The target was an N-acetyltransferase from a Clostridiales bacterium, or possibly one domain of it, with this sequence: MDEVSIEFKGNKSVAFVGDSEIGVCEFNVLDGKWIIVHTEVNSNYRGSGIAKKLLDRVVAEARNKNIKIIPKCEYAIKVMVGKNEYSDVIE

The starting binder was an antibody Fv, numbered here sequentially along each chain: VH: EVQLVQSGAEVKKPGESLKISCKASGYTFTFDFTGWVRQMPGKGLEWMGIILPYYNIIRYSPSFQGQVTISADKSISTAYLQWSSLKASDTAMYYCARFDDKSFGLDYWGQGTLVTVSS VL: DIQMTQSPSSLSASVGDRVTITCQASQDIGGKLNWYQQKPGKAPKLLIYDATTLQTGVPSRFSGSGSGTDFTLTISSLQPEDIATYYCQQNLDISSRTFGQGTKVEIK

Co-folded model of the target and the binder:
């Protein structure tokens, strides 16, 4: 039974199964904005929607702080650019 | 296999224009930041600014804002640093470097372009 | 603007000596500090990132420590090829980056 938890840790969201880190969505700061530079999920857990959960955790935090996001990594670009769901948070 | 190859040394006079280049290979130039660093003779490293070609995002250090122009040509994976009117105080070594997303640091550097401005 | 102050500005040490270089940030930067090595006549080289992590290919005699405002680069046993100037750089925000003044390391 693989229950996944998502935590926000400073400059990233991290997915855990138990104590094992199985995925991450990481951003850097560019002129006060968040630029999403890396999204990765352990191959054993791909196809389970975890990458989207990781991304959406970062998005939720940015919305909460009224911070705009620049998607840079390939996954973030694919999911966020041109999508109504994220239009309020994309720079 | 990542390489940044800079254009050759320049000897110029005050008031002349100059554009130096930094050609990238071995990675996807369009989606990575390229930074520029100045080193005046016998001095330390100075951050000048960055470009992210995909979004055409350009940011300058405050002391270089309005003093130089940073640009890129995505079709040939080349970043540029340009002066419209050189001063003697522009005499320096200029490096381009790639930012690595993991380290948030300059993990690959060009060989440098020495620019000498004298009458 | 975050200012980075290195100490000392220069030092001389013998081969085999333990060498310590410090870097102080004007505000809390967490672990967002990188160290660079520049040998005479060469481009700089990334040595350590995120305060403590060695870049690939860097000898294990190099180590970094610290967080917040106070950071240290240590060379556990100085070698002749370590003659260089060492720079810290804060990396908190891509748009505003500041190098320390540099520390020149020489062999006695």
């Amino acid at each position: 039974m693989d229950e996944v938890s998502i935590e926000f840790k400073g400059n990233k969201s991290v997915a855990f199964v138990g104590d094992s880190e199985i995925g991450v969505c990481e951003f850097n700061v560019l002129d006060g904005k968040w630029i999403i530079v890396h999204t990765e999920v352990n191959s054993n857990y791909r196809g389970s929607g975890i990458a989207k959960k990781l991304l959406d955790r970062v998005v939720a935090e940015a919305r909460n702080k009224n911070i705009k996001i620049i998607p840079k990594c390939e996954y973030a670009i694919k999911v966020m650019v041109g999508k109504n769901e994220y239009s309020d948070v994309i720079e | 296999e990542v390489q940044l190859v800079q254009s050759g040394a320049e000897v110029k006079k005050p008031g002349e224009s100059l554009k130096i280049s930094c050609k990238a290979s071995g990675y996807t130039f369009t989606f990575d930041f390229t930074g520029w660093v100045r080193q005046m003779p016998g001095k330390g490293l100075e951050w000048m600014g960055i470009i992210l070609p995909y979004y055409n995002i350009i940011r300058y250090s405050p002391s270089f804002q309005g003093q130089v122009t940073i640009s890129a040509d995505k079709s040939i994976s080349t970043a540029y640093l340009q002066w419209s009117s050189l001063k003697a105080s522009d005499t320096a070594m200029y490096y381009c470097a790639r930012f690595d997303d993991k380290s948030f640091g300059l993990d690959y550097w060009g060989q440098g372009t020495l620019v000498t401005v004298s009458s | 603007d975050i200012q980075m102050t290195q100490s000392p500005s220069s030092l001389s040490a013998s081969v085999g000596d333990r060498v310590t270089i410090t870097c102080q940030a004007s505000q809390d930067i967490g672990g967002k500090l990188n160290w660079y090595q520049q040998k005479p006549g060469k481009a700089p080289k990334l040595l350590i990132y995120d305060a403590t992590t060695l870049q690939t290919g860097v000898p294990s005699r190099f180590s970094g420590s610290g967080s917040g405002t106070d950071f240290t680069l240590t060379i556990s046993s100085l070698q002749p090829e370590d003659i260089a100037t060492y720079y810290c750089q804060q990396n908190l925000d891509i748009s505003s980056r500041t190098f320390g003044q540099g520390t020149k390391v020489e062999i006695k």

The site covered target strand residues including Asn28, Val29, Leu30, Ile35, Val37, Ile70 and Pro71, the loop residues Asp31, Gly32 and Lys72, and Ile77 on a helix. Target Lys72 formed salt bridges with heavy-chain Asp32 and Asp101 and lay against heavy-chain Phe33 and Leu52. Target Leu30 met hydrophobic side chains from both antibody chains, while light-chain residues 93 to 95 hydrogen bonded to the target backbone from Val29 to Gly32. All complexes described here were computer models, and every binding outcome was predicted from them rather than measured.

The first round combined heavy-chain D32Y + F33Y + D101R with light-chain I94L, and ranked far worse than the starting design. No reliable pose emerged, so only the original contacts could be examined. The mutations removed both aspartates paired with target Lys72 and replaced one with a like charge, a plausible cause of the decline. However, heavy-chain Phe33, against target Leu30, Ile35 and Lys72, and light-chain Ile94, against Leu30, had changed too. The starting design was retained.

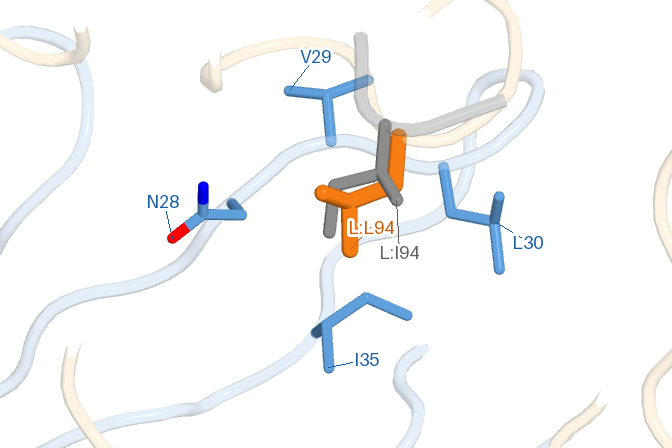
Light-chain I94L is shown with target Asn28, Val29, Leu30 and Ile35, with the old side chain in gray, the new one in orange and target residues in blue. Dashes in these pictures mark polar contacts in a single prediction; the text follows the consensus of the predictions, so the two can differ.

In the second round, light-chain K32R left the ranking essentially unchanged. This CDR-L1 lysine had only grazed target Asn11, and arginine grazed both Asn11 and Asn28. Exchanging one long, positive side chain for another at the rim appeared to matter little, and the mutation was set aside.

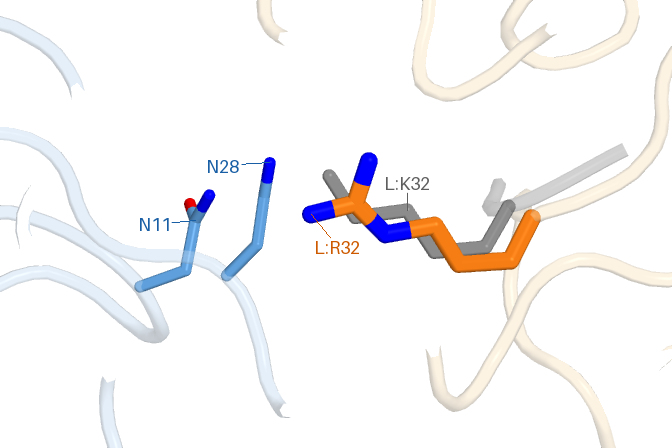
Light-chain K32R is shown beside target Asn11 and Asn28.

The third round, heavy-chain K102R with light-chain K32R + S95A, was predicted to stabilize the complex. Heavy-chain Lys102, in CDR-H3, had made no lasting contact, whereas arginine formed a salt bridge with target Glu26 and both hydrogen bonded to and rested against His38. Its flat guanidinium group is well suited to engaging a carboxylate and a ring together. Light-chain Arg32 still only brushed target Asn11, and Ala95 stayed against Asp31 without the serine's hydrogen bond to that residue's backbone. Heavy-chain Phe31 lost its packing on target Ile77. K102R seemed the likeliest contributor, although it was not isolated. All three mutations were carried forward.

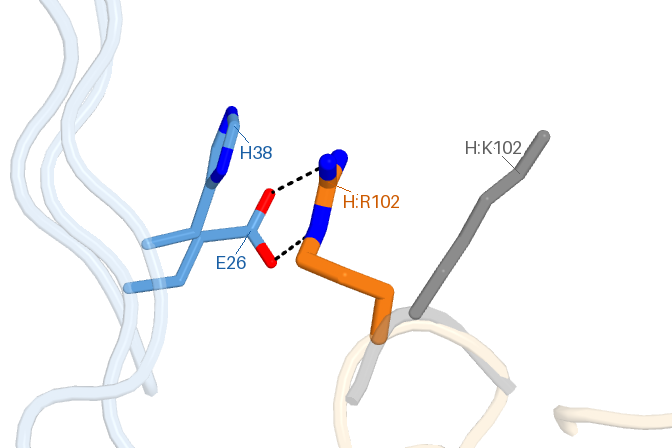
Heavy-chain K102R is shown with target Glu26 and His38.

Heavy-chain L52P + Y55L with light-chain D93N, in the fourth round, ranked far below the best design so far and gave no dependable pose. In CDR-H2, Leu52 had lain against target Lys72, and Tyr55 had covered Ile70 and Pro71 while hydrogen bonding to the Pro71 backbone. Light-chain Asp93 had bonded to the backbone of target Asp31 and Gly32. Proline might have distorted CDR-H2, and asparagine might have accepted those backbone bonds less well than a carboxylate, but the effects could not be separated. The set was discarded.

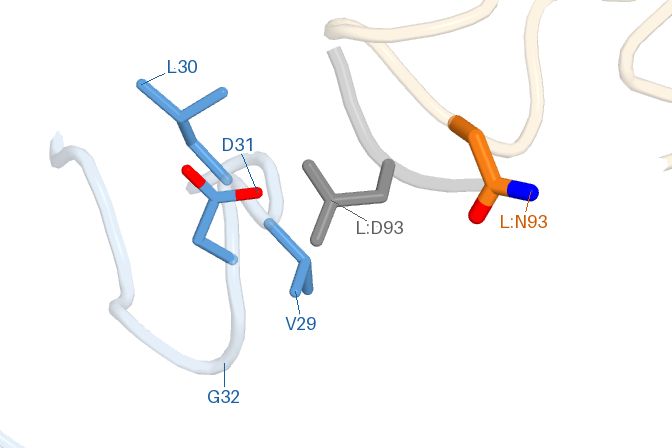
Light-chain D93N is shown with target Val29, Leu30, Asp31 and Gly32.

Light-chain R97I made no appreciable difference to the ranking in the fifth round and was not kept. Neither side chain at this CDR-L3 position engaged the target consistently. Light-chain Ile94 lost its packing on target Val29, at no evident cost.

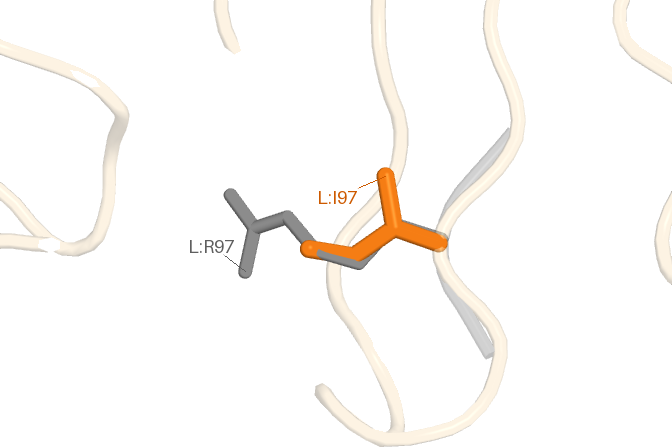
Light-chain R97I is shown with no target residue near enough to be drawn.

The sixth round paired heavy-chain D32E + F33H with light-chain A95P and was predicted to destabilize the complex severely. No pose could be assigned with confidence. Glutamate preserved the charge that had paired with target Lys72, though on a longer side chain, while histidine brought polarity to the ring that had met Leu30 and Ile35. Proline could also have altered CDR-L3 beside target Asp31. Heavy-chain Phe33 had now been replaced in two sharply declining designs, which suggested its importance without establishing it. None of the mutations was retained.

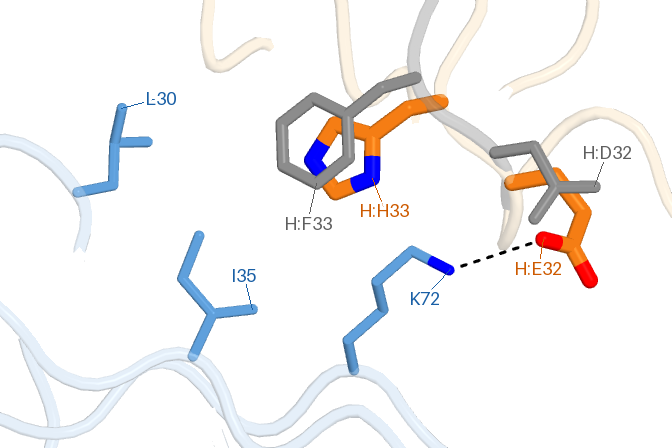
Heavy-chain F33H + D32E are shown with target Leu30, Ile35 and Lys72.

In the seventh round, heavy-chain F104A ranked better. The CDR-H3 phenylalanine had pressed against target Asn28, which alanine scarcely reached, and light-chain Ile94 lost its packing on Val29. The contacts therefore did not explain the gain directly. One interpretation was that a bulky, nonpolar ring had crowded the polar asparagine. The mutation joined the best design so far.

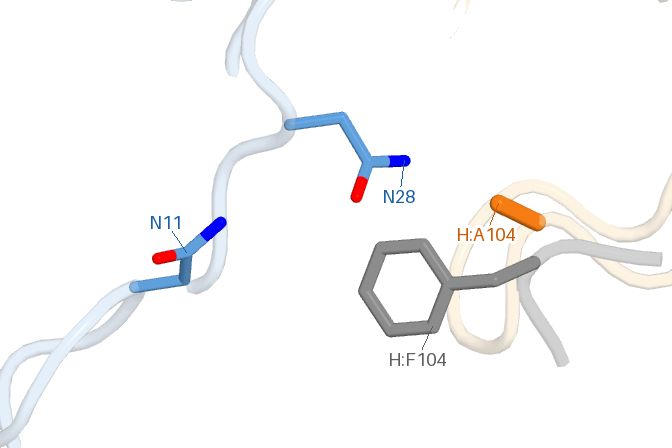
Heavy-chain F104A is shown with target Asn11 and Asn28.

Light-chain S96K, in the eighth round, was predicted to leave stability about the same. Serine had made no persistent contact, whereas lysine formed a salt bridge with target Asp31. The model also showed heavy-chain Phe31 against target Ile77 and Arg102 hydrogen bonded to His38. Since Asp31 already paired with heavy-chain Arg59, another positive partner may have added little. The mutation was not adopted.

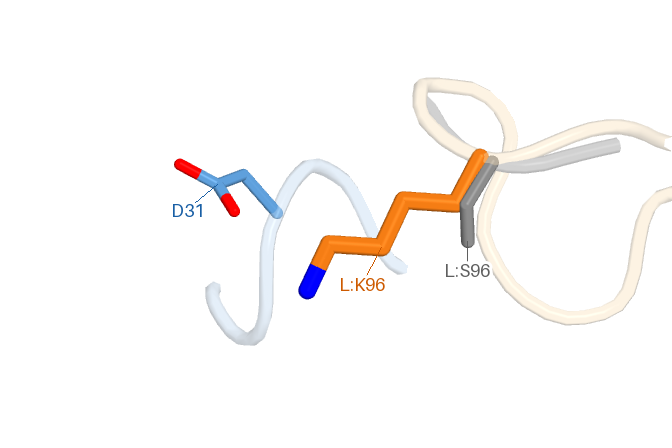
Light-chain S96K is shown beside target Asp31.

The ninth round, heavy-chain F31Y + D100N with light-chain T53S, ranked level with the best design so far and was set aside. In CDR-H1, tyrosine preserved the phenylalanine's hydrogen bond to target Lys72, as expected for a bond made through the binder's backbone. The other two positions had no stable target contact before or after mutation.

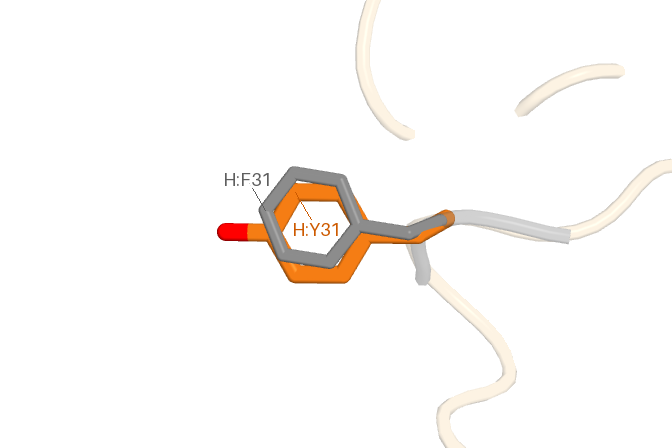
Heavy-chain F31Y is shown without target residues, none being close enough to draw.

Heavy-chain F31Y with light-chain I29V + G30E produced no clear change in ranking in the tenth round. Tyr31 again kept the backbone bond to target Lys72, and heavy-chain Arg102 bonded to His38. The two CDR-L1 positions remained without steady target contacts, and the set was dropped.

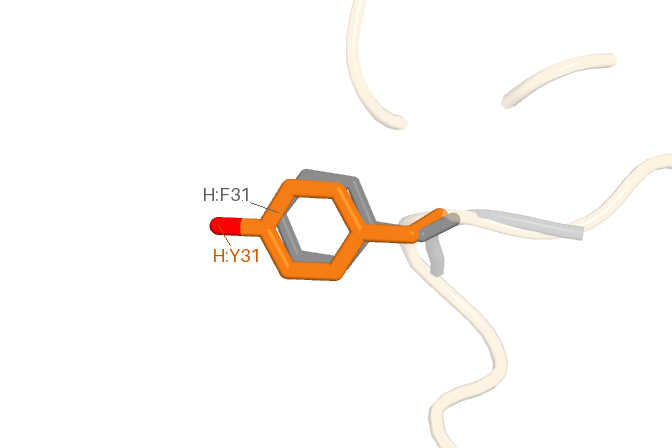
Heavy-chain F31Y is shown with no target residue in drawing range.

The eleventh round tested light-chain G30E alone, and it ranked about the same. Like the glycine, the glutamate found no lasting partner on the target, so the added charge appeared to be merely tolerated. It was not kept.

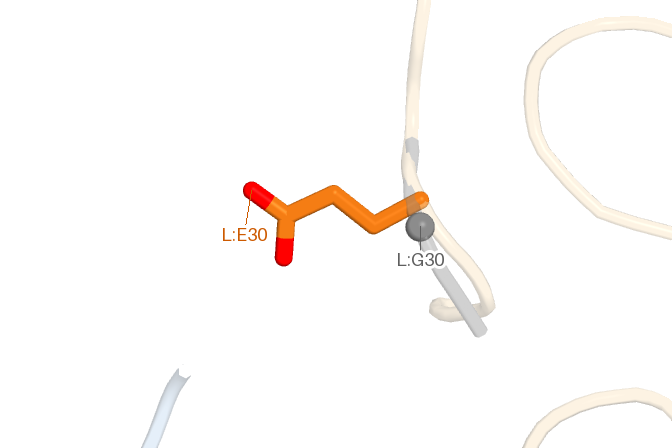
Light-chain G30E is shown with no target residue close enough to appear.

Heavy-chain L106Y was predicted neither to stabilize nor to destabilize the complex in the twelfth round, and was also left out. Neither residue at this CDR-H3 position held a target contact. Elsewhere, heavy-chain Arg102 bonded to target His38 and Arg59 lost its packing on Asp31. The recurring His38 bond had so far come and gone without moving the ranking.

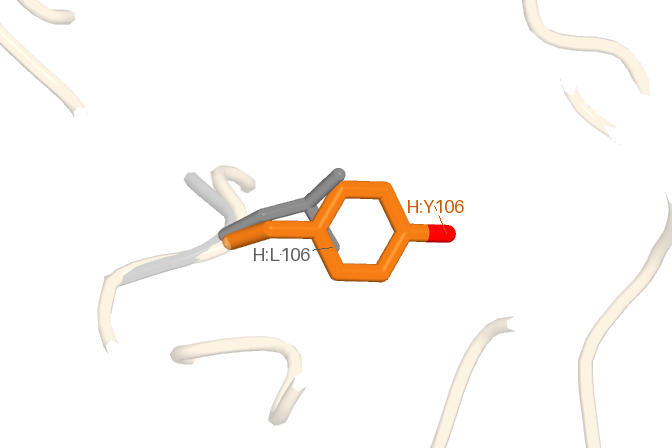
Heavy-chain L106Y is shown without any target residue near enough to draw.

The thirteenth round introduced heavy-chain F31Y + D32H + Y54F + Y55L and was predicted to stabilize the complex. Tyr31 retained its backbone bond to target Lys72, added a hydrogen bond to that residue's backbone and packed against it. His32 gave up the aspartate's salt bridge and made no steady contact. Phe54 lay against target Ile77 as tyrosine had, suggesting that the hydroxyl was dispensable. Leu55 relinquished Ile70 and Pro71, including the hydrogen bond, and settled against Lys72. Heavy-chain Arg102 bonded to target His38 and gained a salt bridge with Glu40.

Target Lys72 thus traded a charged partner for closer packing, which could suit the long hydrocarbon portion of lysine while heavy-chain Asp101 still paired with its charge. No single mutation could be credited, and F31Y had brought no gain in earlier combinations. All four were carried forward.

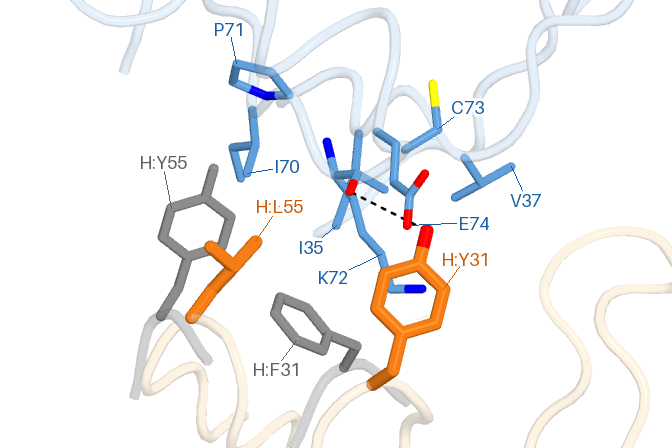
Heavy-chain Y55L + F31Y are shown with target Ile35, Val37, Ile70, Pro71, Lys72, Cys73 and Glu74.

In the fourteenth round, heavy-chain L55Y + S103E with light-chain T53S ranked far worse. Tyr55 left target Lys72 and recovered its contacts with Ile70 and Pro71. Glu103, replacing an uninvolved serine, packed against Val37 and Lys72 and formed a salt bridge with the lysine. Meanwhile, heavy-chain Tyr31 lost its packing on Lys72, and Asp101 lost its packing on Val37 and its backbone bond to Asn28, a residue to which Arg102 now bonded instead. Light-chain position 53 stayed out of contact. The glutamate may have disturbed neighboring Asp101, although the return to tyrosine could also have contributed. The set was discarded.

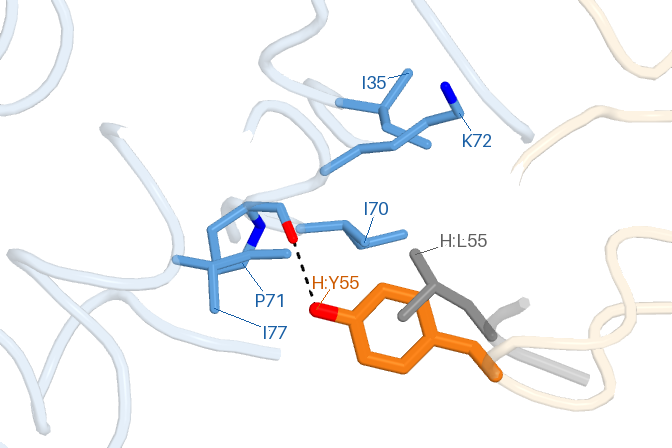
Heavy-chain L55Y is shown with target Ile35, Ile70, Pro71, Lys72 and Ile77.

Light-chain S96K, applied to the updated design in the fifteenth round, left the ranking much as it was. Lysine again supplied a salt bridge to target Asp31 that serine lacked, while heavy-chain Arg102 lost its bridge to Glu40. The extra ion pair had brought no predicted benefit in either background, and it was not adopted.

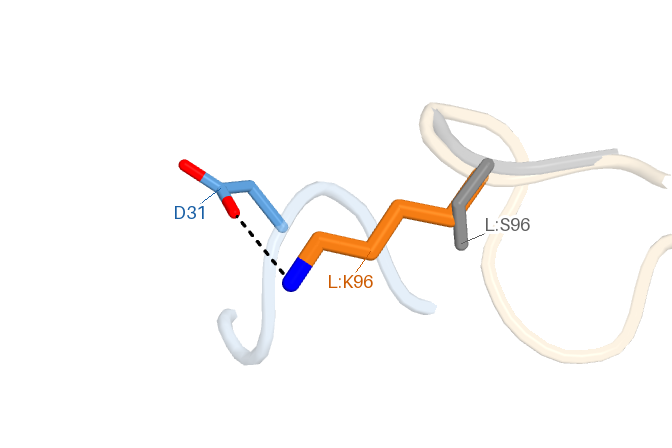
Light-chain S96K is shown next to target Asp31.

In the sixteenth round, light-chain A95Y was predicted to destabilize the complex. Tyrosine lay against target Asp31 as alanine had, gaining no new partner, and heavy-chain Arg102 lost its bridge to Glu40. That bridge had also disappeared in the previous round without penalty, so a poor fit of the large ring beside the target loop seemed the likelier explanation. Alanine was retained.

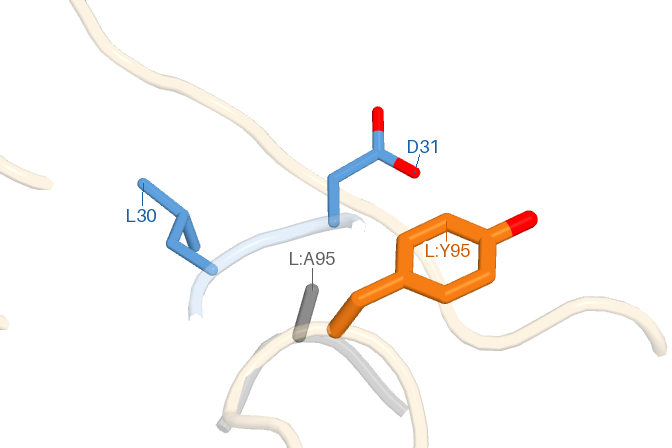
Light-chain A95Y is shown with target Leu30 and Asp31.

The best design overall came from the thirteenth round and carried heavy-chain F31Y + D32H + Y54F + Y55L + K102R + F104A with light-chain K32R + S95A. It ranked far better than the starting design and had a confidently predicted interface, in which light-chain Arg32 also hydrogen bonded to target Asn28. Its sequence was: VH: EVQLVQSGAEVKKPGESLKISCKASGYTFTYHFTGWVRQMPGKGLEWMGIILPFLNIIRYSPSFQGQVTISADKSISTAYLQWSSLKASDTAMYYCARFDDRSAGLDYWGQGTLVTVSS VL: DIQMTQSPSSLSASVGDRVTITCQASQDIGGRLNWYQQKPGKAPKLLIYDATTLQTGVPSRFSGSGSGTDFTLTISSLQPEDIATYYCQQNLDIASRTFGQGTKVEIK

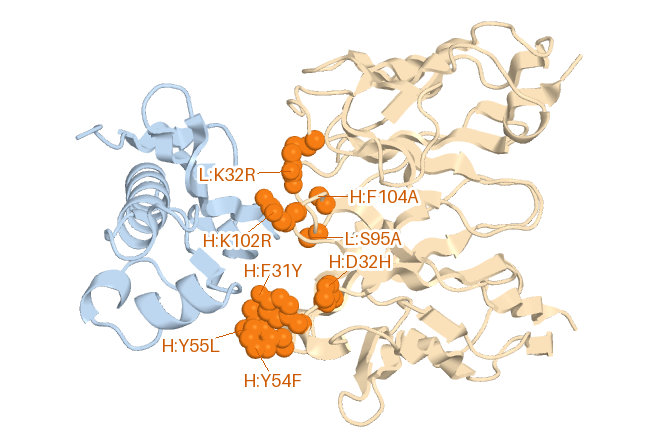
The whole final complex is shown with the target in pale blue, the binder in pale orange and the side chains that differ from the start as orange spheres.

Taken together, the predictions favored surrounding target Lys72 with heavy-chain Tyr31, Leu52 and Leu55 while keeping Asp101 as its charged partner. They favored hydrophobic cover from heavy-chain Phe33 and Ile57 over target Leu30, Ile35 and Ile70, and an aromatic ring at position 54 against Ile77. Arginine at heavy-chain position 102 suited target Glu26, His38 and Glu40. Along target Val29 to Gly32, the best design kept the hydrogen bonds of light-chain Asp93 and Ile94, with heavy-chain Arg59 paired to Asp31.

The predictions also favored small side chains at heavy-chain position 104 and light-chain position 95, where aromatic rings ranked worse than alanine. Extra salt bridges were no guarantee of improvement, and mutations away from the contact surface offered little. Combinations that replaced heavy-chain Phe33, Leu52 or Asp101, altered light-chain Asp93, or put glutamate at heavy-chain position 103 were strongly disfavored, although none of those mutations was assessed alone.